An arginine set between two phenylalanines on one helix marks the binding site on this target, a tetratricopeptide repeat-containing protein from Noviherbaspirillum humi. The binder is a helical minibinder of 89 residues. Every structure and every conclusion about binding described here comes from computational prediction, not measurement.

Target sequence: MPTLASYHDRDLARQILLCAAERDPGNALHYLGLGDLCFSEGRLPEAKFNYRFAILLAPRDARGYARLGMAYERSGQYRFARTYYRKARFLSPGVTQYGFAIQRVALKCREDVDNEPY

Starting binder sequence: MLENLSPEAKEKFSKFGKMDDNQKRQFVILVRYIISKAKKLSGGGSSSAAKKAAKKIFEKFLDLLDPDDDDEDQSKEQALELFEALLKE

Predicted complex (target, then binder):
């Protein structure tokens, strides 16, 4: 059962990251990892929760903002996704993936504006 | 960790609702880190300035919880109550 083996692997990774966070609570990387696990499980509110921890701990690290943008994009909240992708690009302008992400969600924001009543 | 919380903090967690035990542990770890960091910034003393600084840091986290997301219901008020209970410890 690949689903059961995959569940065991994710549960082990989660416990390792939680133990690491208990021993080194100021390290944003632990919360990026926990968020990525939640994101891979489709648990988007929990993923956002962890990415916000990462942002709080490392407000100058573009990765937390990019990950939060990804969670908002997957939730269909494209205006928030664009906001956080723009912040990630501002902090790390050499990462071309952030620019592509902004372009991708901008099309969705234009569709939302075109459909809004004026 | 969760078993050593004050009775007030345990009560607030029981009302917080949608967190499993792993998420509760993550929340406690982060809040205690914020309090410890605020104490170091205020010179190591347990003062009202350190508590005020810790609350300001936590309120920045709460601002990240204020999007139009239907799955983020009443948790901001409950999170603040839990933070204040942990701050008393």
């Amino acid at each position: 059962m690949p689903t059961l083996a995959s569940y065991h692997d994710r549960d082990l990774a989660r416990q390792i990251l939680l133990c690491a966070a208990e021993r080194d609570p100021g390290n944003a990387l632990h919360y990026l990892g926990l968020g990525d696990l939640c994101f891979s499980e489709g648990r988007l509110p929990e993923a956002k929760f962890n990415y916000r921890f990462a942002i709080l701990l490392a407000p100058r690290d573009a990765r937390g903002y990019a990950r939060l943008g990804m969670a908002y994009e997957r939730s269909g909240q494209y205006r928030f996704a664009r906001t956080y992708y723009r912040k990630a690009r501002f902090l790390s302008p050499g990462v071309t993936q952030y620019g592509f992400a902004i372009q991708r969600v901008a099309l969705k924001c234009r569709e939302d504006v075109d459909n809004e009543p004026y | 960790m969760l078993e050593n919380l004050s009775p007030e903090a345990k009560e607030k967690f029981s009302k917080f609702g949608k967190m499993d035990d792993n998420q509760k542990r993550q929340f406690v770890i982060l809040v205690r880190y914020i309090i410890s960091k605020a104490k170091k910034l205020s010179g190591g003393g347990s003062s009202s300035a350190a508590k005020k600084a810790a609350k300001k840091i936590f309120e920045k986290f709460l601002d990240l919880l204020d999007p139009d997301d239907d799955d983020e219901d009443q948790s901001k008020e409950q999170a603040l109550e839990l933070f204040e209970a942990l701050l008393k410890e």

In the starting model, binder helix 2 runs from target R14 and L18 across to F53 and L57. Helix 3 and the following loop cover target F49, R52 and L56. Mutations always refer to the binder, and each mutant is built on and compared with the best design so far, initially the starting sequence.

M1R/P67L is predicted to weaken binding. Both positions lie in loops, where M1 rests against target E22 and P67 against target F80. The mutant cannot be placed reliably, so the fate of these contacts is unknown.

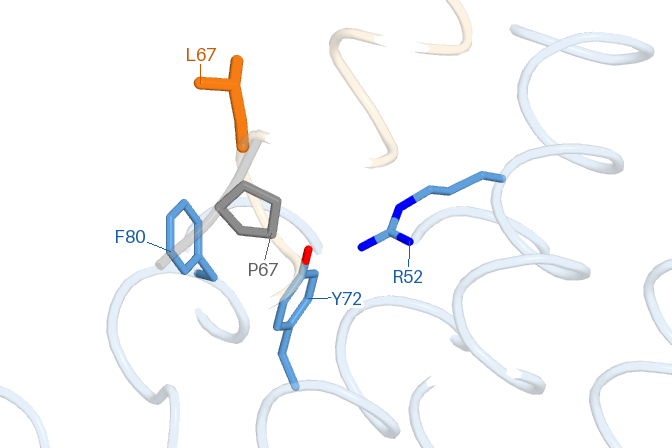
P67L laid onto the earlier design's pose near target R52, Y72 and F80, with the old side chain gray, the new one orange and target residues blue. These views use one predicted model apiece and draw its polar contacts as dashes; a bond that most other predictions lack is treated as absent in the text.

With M1H/D69Q/D71W, predicted affinity falls. H1 loses the contact with target E22, and Q69 no longer grazes target Q77. W71 in helix 4 reaches target F49, but binder L64 stops packing against target R52. The added aromatic contact apparently does not offset these losses.

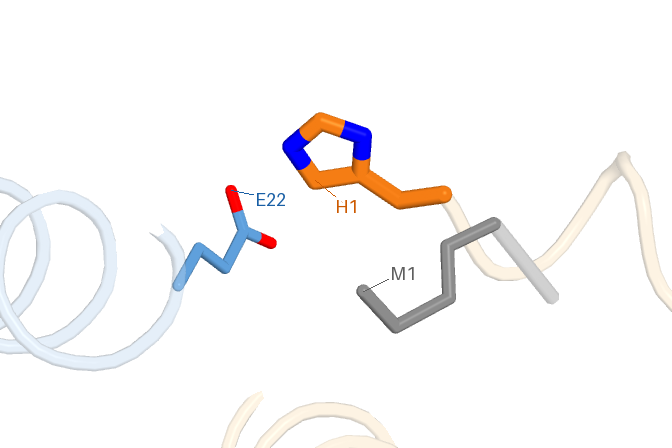
M1H beside target E22.

F27H/L64M leaves predicted affinity essentially unchanged and is not kept. H27 in helix 2 meets target F49 as the phenylalanine did. M64 in helix 3 retains the backbone hydrogen bond to target R52 and the packing on R52 and I55, though not on Y84. Similar side chains seem tolerated at these positions.

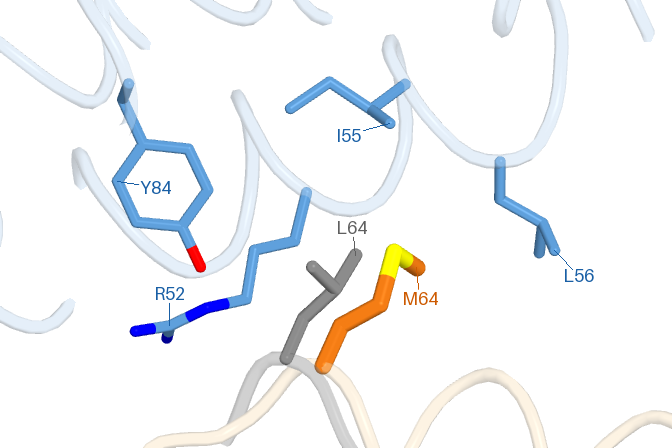
L64M with target R52, I55, L56 and Y84.

Q26R/L65E is predicted to destabilize the complex severely, and no reliable pose emerges. Q26 in helix 2 had lain against target L18 and L34 while hydrogen bonding to N50, and loop residue L65 against target R52. Charge may suit these packed positions poorly, but the two effects cannot be separated.

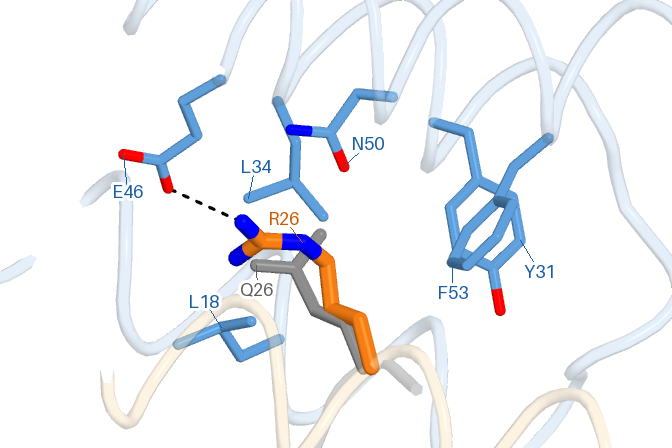
Q26R among target L18, Y31, L34, N50 and F53.

Predicted affinity drops steeply for F61D/L64Y/D68E, which also lacks a dependable pose. F61 in helix 3 had nestled among target F49, R52, F53 and L56, a largely nonpolar surface ill suited to aspartate. That is a plausible cause, although L64Y also enlarges a packed side chain and D68E alters a loop residue near target Q77 and F80.

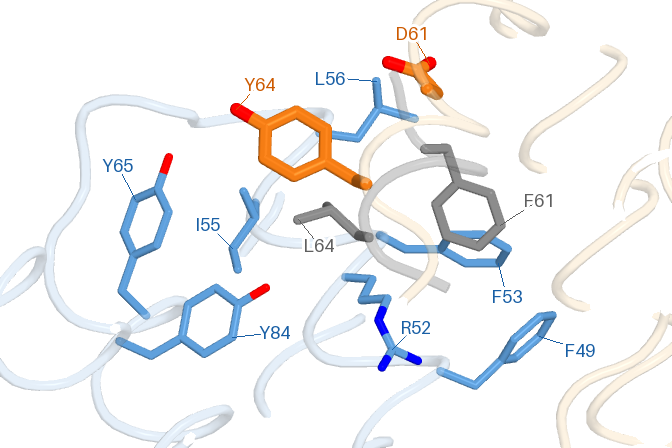
F61D and L64Y with target F49, R52, F53, I55 and L56.

M19Y/N22G/I29L is predicted to weaken binding, and its placement is uncertain. M19 had no stable target contact, whereas in helix 2, N22 lay against target R14 and L18, and I29 against target A21, E22 and P25. Glycine removes a contacting side chain and may loosen the helix.

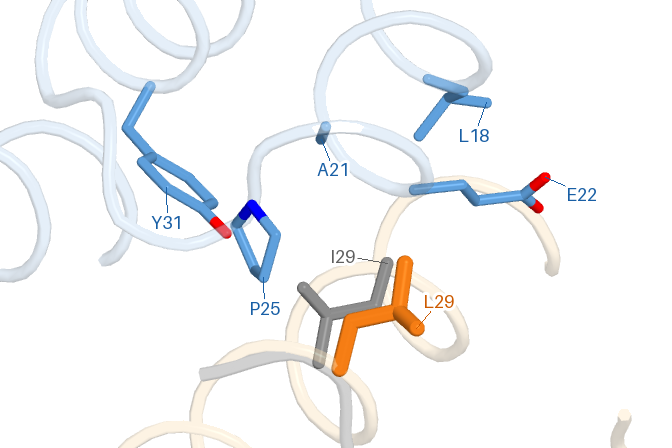
I29L near target A21, E22 and P25.

L65F is predicted to strengthen binding greatly and becomes the best design so far. Leucine touched only target R52, while phenylalanine contacts both R52 and F49. A flat ring can pack against an arginine and another aromatic ring at once, which probably explains the gain. Elsewhere, binder F16 reaches target F49, binder F27 reaches target F53, and the backbone of binder D66 hydrogen bonds to target Y72.

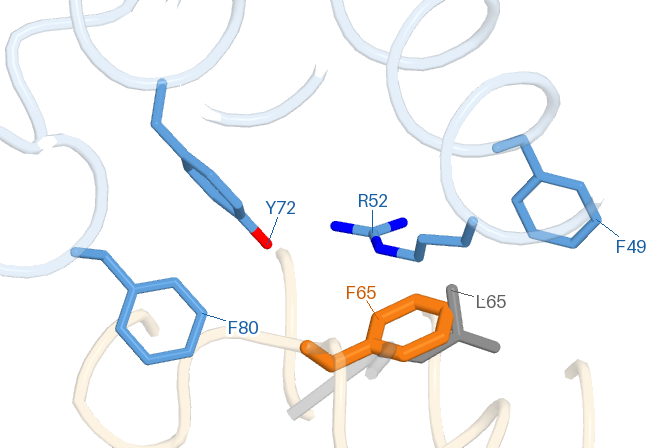
L65F with target F49, R52, Y72 and F80.

Y33W has no appreciable effect on predicted affinity and is set aside. In helix 2, tryptophan covers target P25, G26 and L57 just as tyrosine did, while binder L30 loses touch with L57. The larger ring fits but finds no new partner.

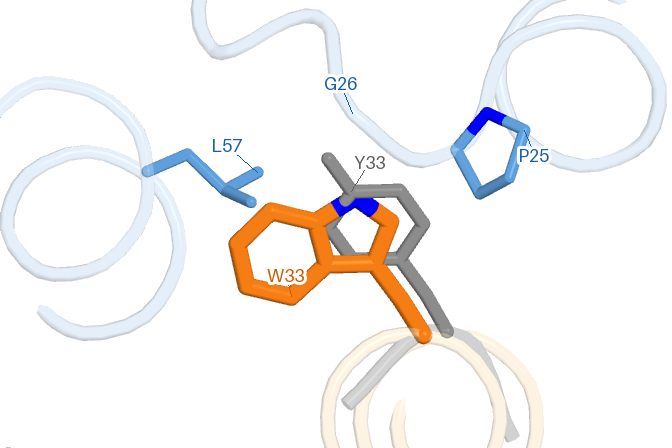
Y33W against target P25, G26 and L57.

F16S/K40E/D66P is predicted to stabilize the complex, and all three mutations are carried forward. S16 gives up a loop contact with target F49, and position 40 in helix 2 has no lasting target contact before or after. P66 keeps the packing on target Y72 and F80 but loses the hydrogen bonds to Y72 and Q77. Binder D69 gains contact with target F80, and the backbone hydrogen bond from binder L64 to target Y72 gives way to one with Y84. Proline may stiffen the loop against these aromatic residues, though its contribution is not isolated.

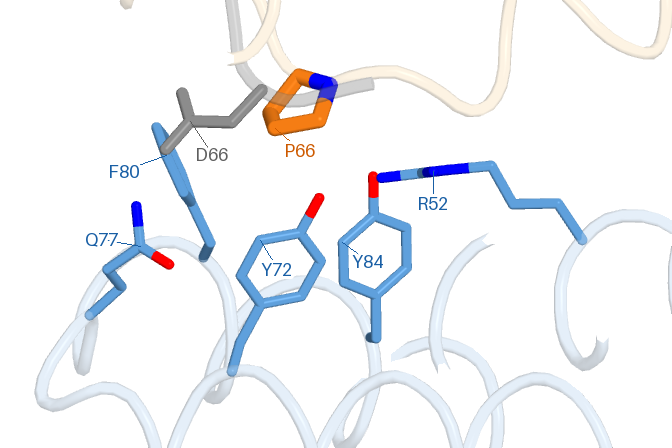
D66P with target Y72, Q77, F80 and Y84.

I29T/Y33L/F61L is predicted to weaken binding sharply, leaving no trustworthy pose. I29 had rested on target E22 and P25, Y33 on target P25, G26 and L57, and F61 on the patch around target F53. Each replacement is smaller, so the combined loss of nonpolar surface is a likely explanation.

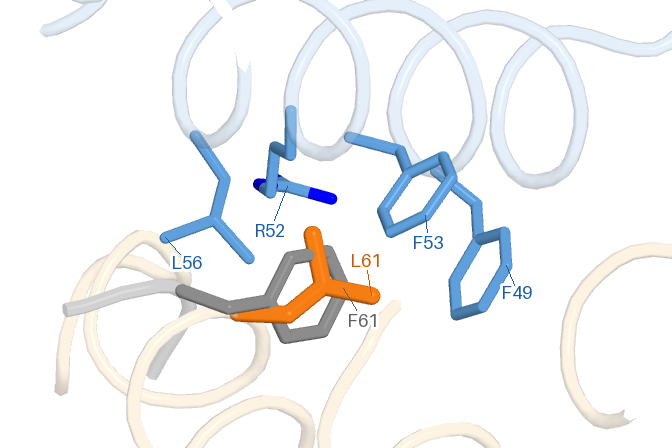
F61L with target F49, R52, F53 and L56.

For Y33W/F65Q, predicted affinity holds about level, and the mutant is not adopted. Q65 keeps target R52 but loses F49, which binder F27 picks up in place of F53. W33 contacts target P25, L56 and L57, and binder N22 and R25 gain hydrogen bonds to target Q15. These adjustments may compensate for the missing ring at position 65.

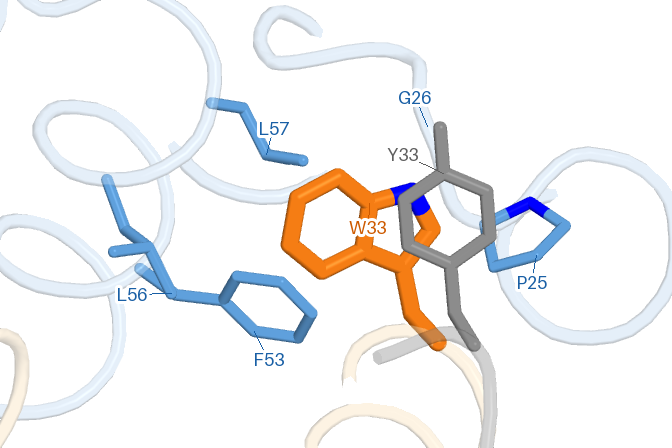
Y33W with target P25, G26, L56 and L57.

D71N/D73V lowers predicted affinity. Neither helix 4 aspartate had a persistent target contact. N71 now brushes target P45, and V73 packs against target P45, E46 and F49. However, binder F61 loses target F49, and binder Q23 and Q26 change partners, suggesting that the new contacts disturb the existing fit.

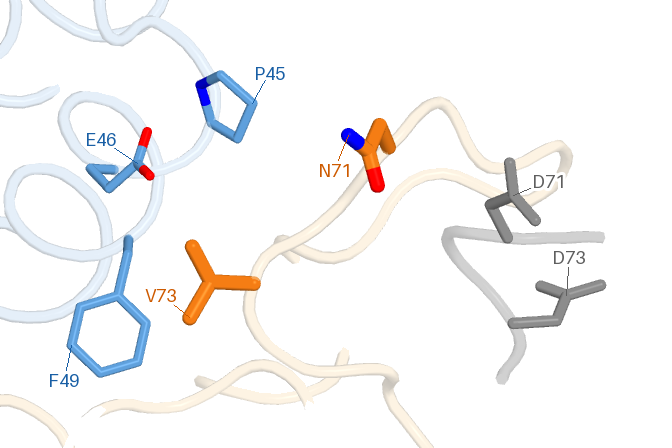
D71N and D73V near target P45, E46 and F49, with the old binder laid onto the new pose.

D73V/L86E is predicted to destabilize the complex substantially. Neither helix 4 position engages the target before or after. Binder D20 loses its salt bridge to target R43 and sits near the like charge of target E46. Direct contacts do not explain so large a loss, though replacing L86 might disrupt the binder's own packing.

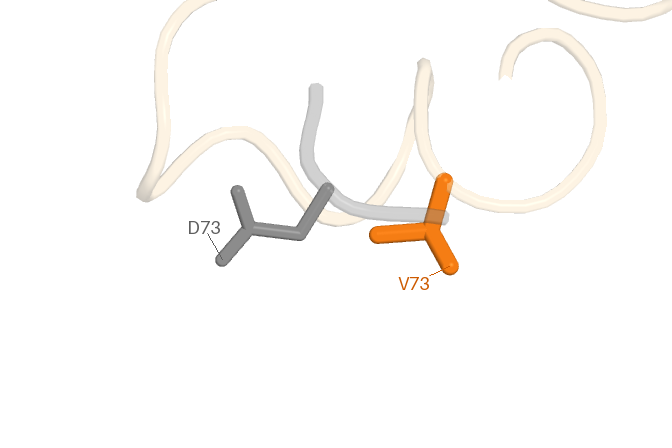
D73V, with no target residue close enough to be drawn.

Predicted affinity falls with N22D/F65Q. D22 still lies against target R14 and L18 and hydrogen bonds to Q15, but it brings a negative charge close to target D11. Q65 again contacts target R52 without F49. Since F65Q is tolerated alongside Y33W, the repulsion may contribute, as may the absence of that tryptophan.

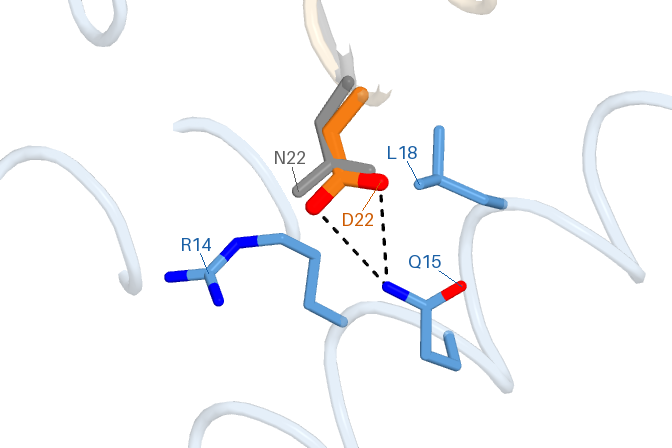
N22D with target R14, Q15 and L18.

Q26A/Y33W is predicted to strengthen binding and is the new best design so far. Alanine gives up the hydrogen bond to target N50 and only skims target L18, Y31, L34, N50 and F53. W33 retains target P25, G26 and L57. Binder M19 gains contact with target F49, binder I29 with target A21, and binder N22 hydrogen bonds to target Q15. Y33W alone made little difference in an earlier background, so the small, helix-favoring alanine may be letting helix 2 settle better, although it is not tested alone.

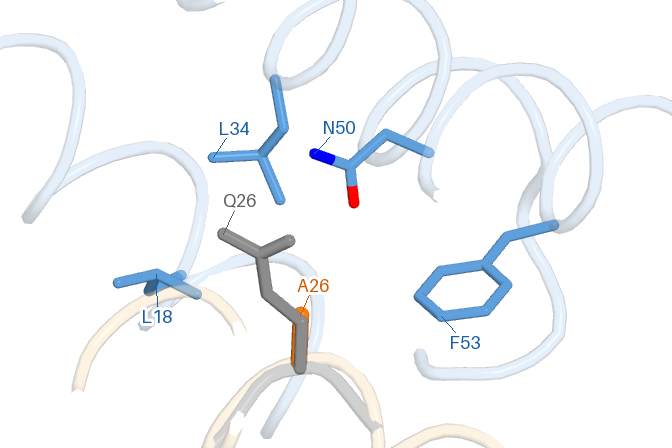
Q26A facing target L18, L34, N50 and F53.

A26D causes a large fall in predicted affinity. Aspartate hydrogen bonds to target N50 and presses against F53, while binder Q23 loses its own bond to N50, binder M19 loses target F49, and binder F61 loses target L56. One hydrogen bond probably cannot repay the cost of enclosing a charge in this mostly nonpolar recess.

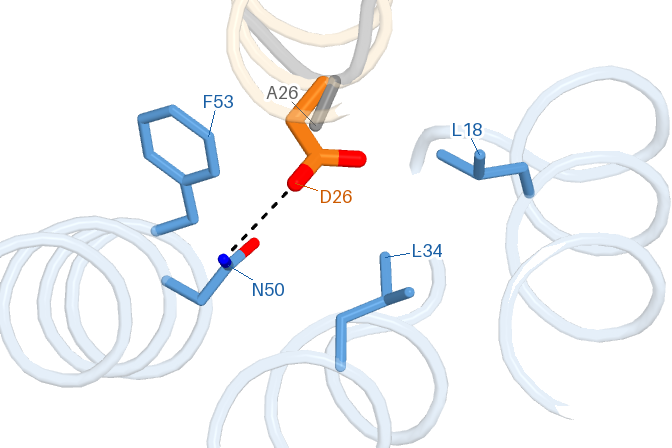
A26D facing target L18, L34, N50 and F53.

F65R is predicted to weaken binding. Arginine stays against target R52, a residue of like charge, but loses F49. Binder E72 also loses its hydrogen bond and packing with target Y72. Binder F27 moves onto target F49, but that seems insufficient here.

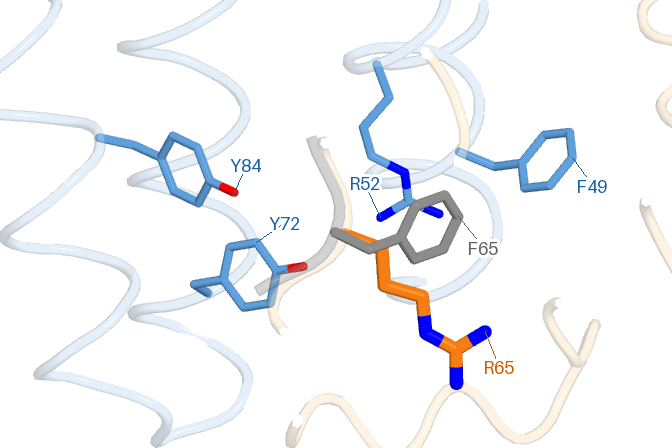
F65R with target F49, R52, Y72 and Y84.

R25L/L30I/P67W is predicted to destabilize the complex strongly, and no convincing pose is found. In helix 2, R25 had formed a salt bridge with target E22 and a hydrogen bond with Q15, neither of which leucine can supply. L30 had fitted against target F53, L56 and L57, and P67 only grazed target F80. Any of the three mutations could be responsible.

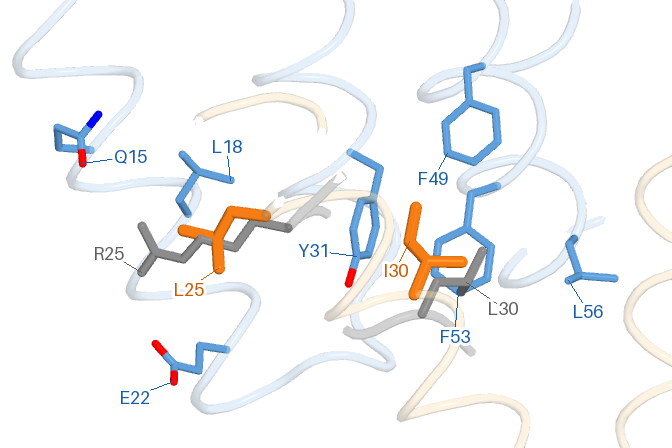
R25L and L30I with target Q15, L18, E22, F53 and L56.

The best design overall carries F16S/Q26A/Y33W/K40E/L65F/D66P. Its interface is modelled with confidence, and it is predicted to bind far more strongly than the starting design.

Final binder sequence: MLENLSPEAKEKFSKSGKMDDNQKRAFVILVRWIISKAKELSGGGSSSAAKKAAKKIFEKFLDLFPPDDDDEDQSKEQALELFEALLKE

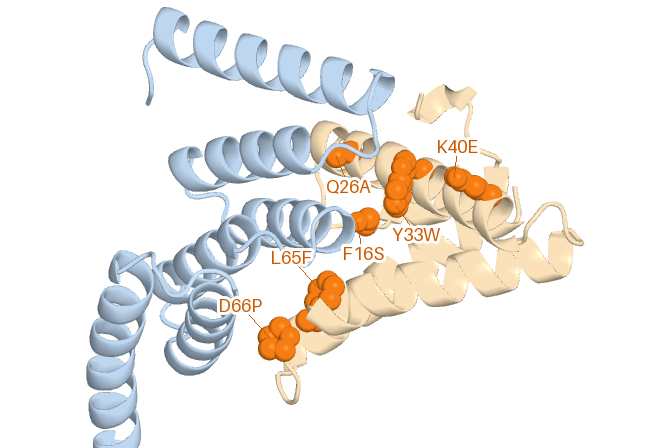
The final complex, with the target pale blue, the binder pale orange and side chains that differ from the start shown as orange spheres.

The predictions favor a binder that covers target F49, R52, F53, L56 and L57 with nonpolar side chains. Phenylalanine at binder position 65, spanning target F49 and R52, has the clearest support, although glutamine is tolerated in one combination. F61 and L30 occupy the middle of this patch and are replaced only in combinations that fare much worse. Position 33 accepts tyrosine or tryptophan over target P25 and G26, position 26 does best small and uncharged, and proline at 66 fits against target Y72 and F80.

Around this core, the favored design keeps salt bridges from binder R25, D20 and E72 to target E22, R43 and R52, respectively. The predictions disfavor aspartate at position 26 and arginine at 65. Less directly, they argue against charge at 61, an acid near target D11, shrinking several core side chains together, and replacing the aspartates of helix 4 to gain peripheral contacts.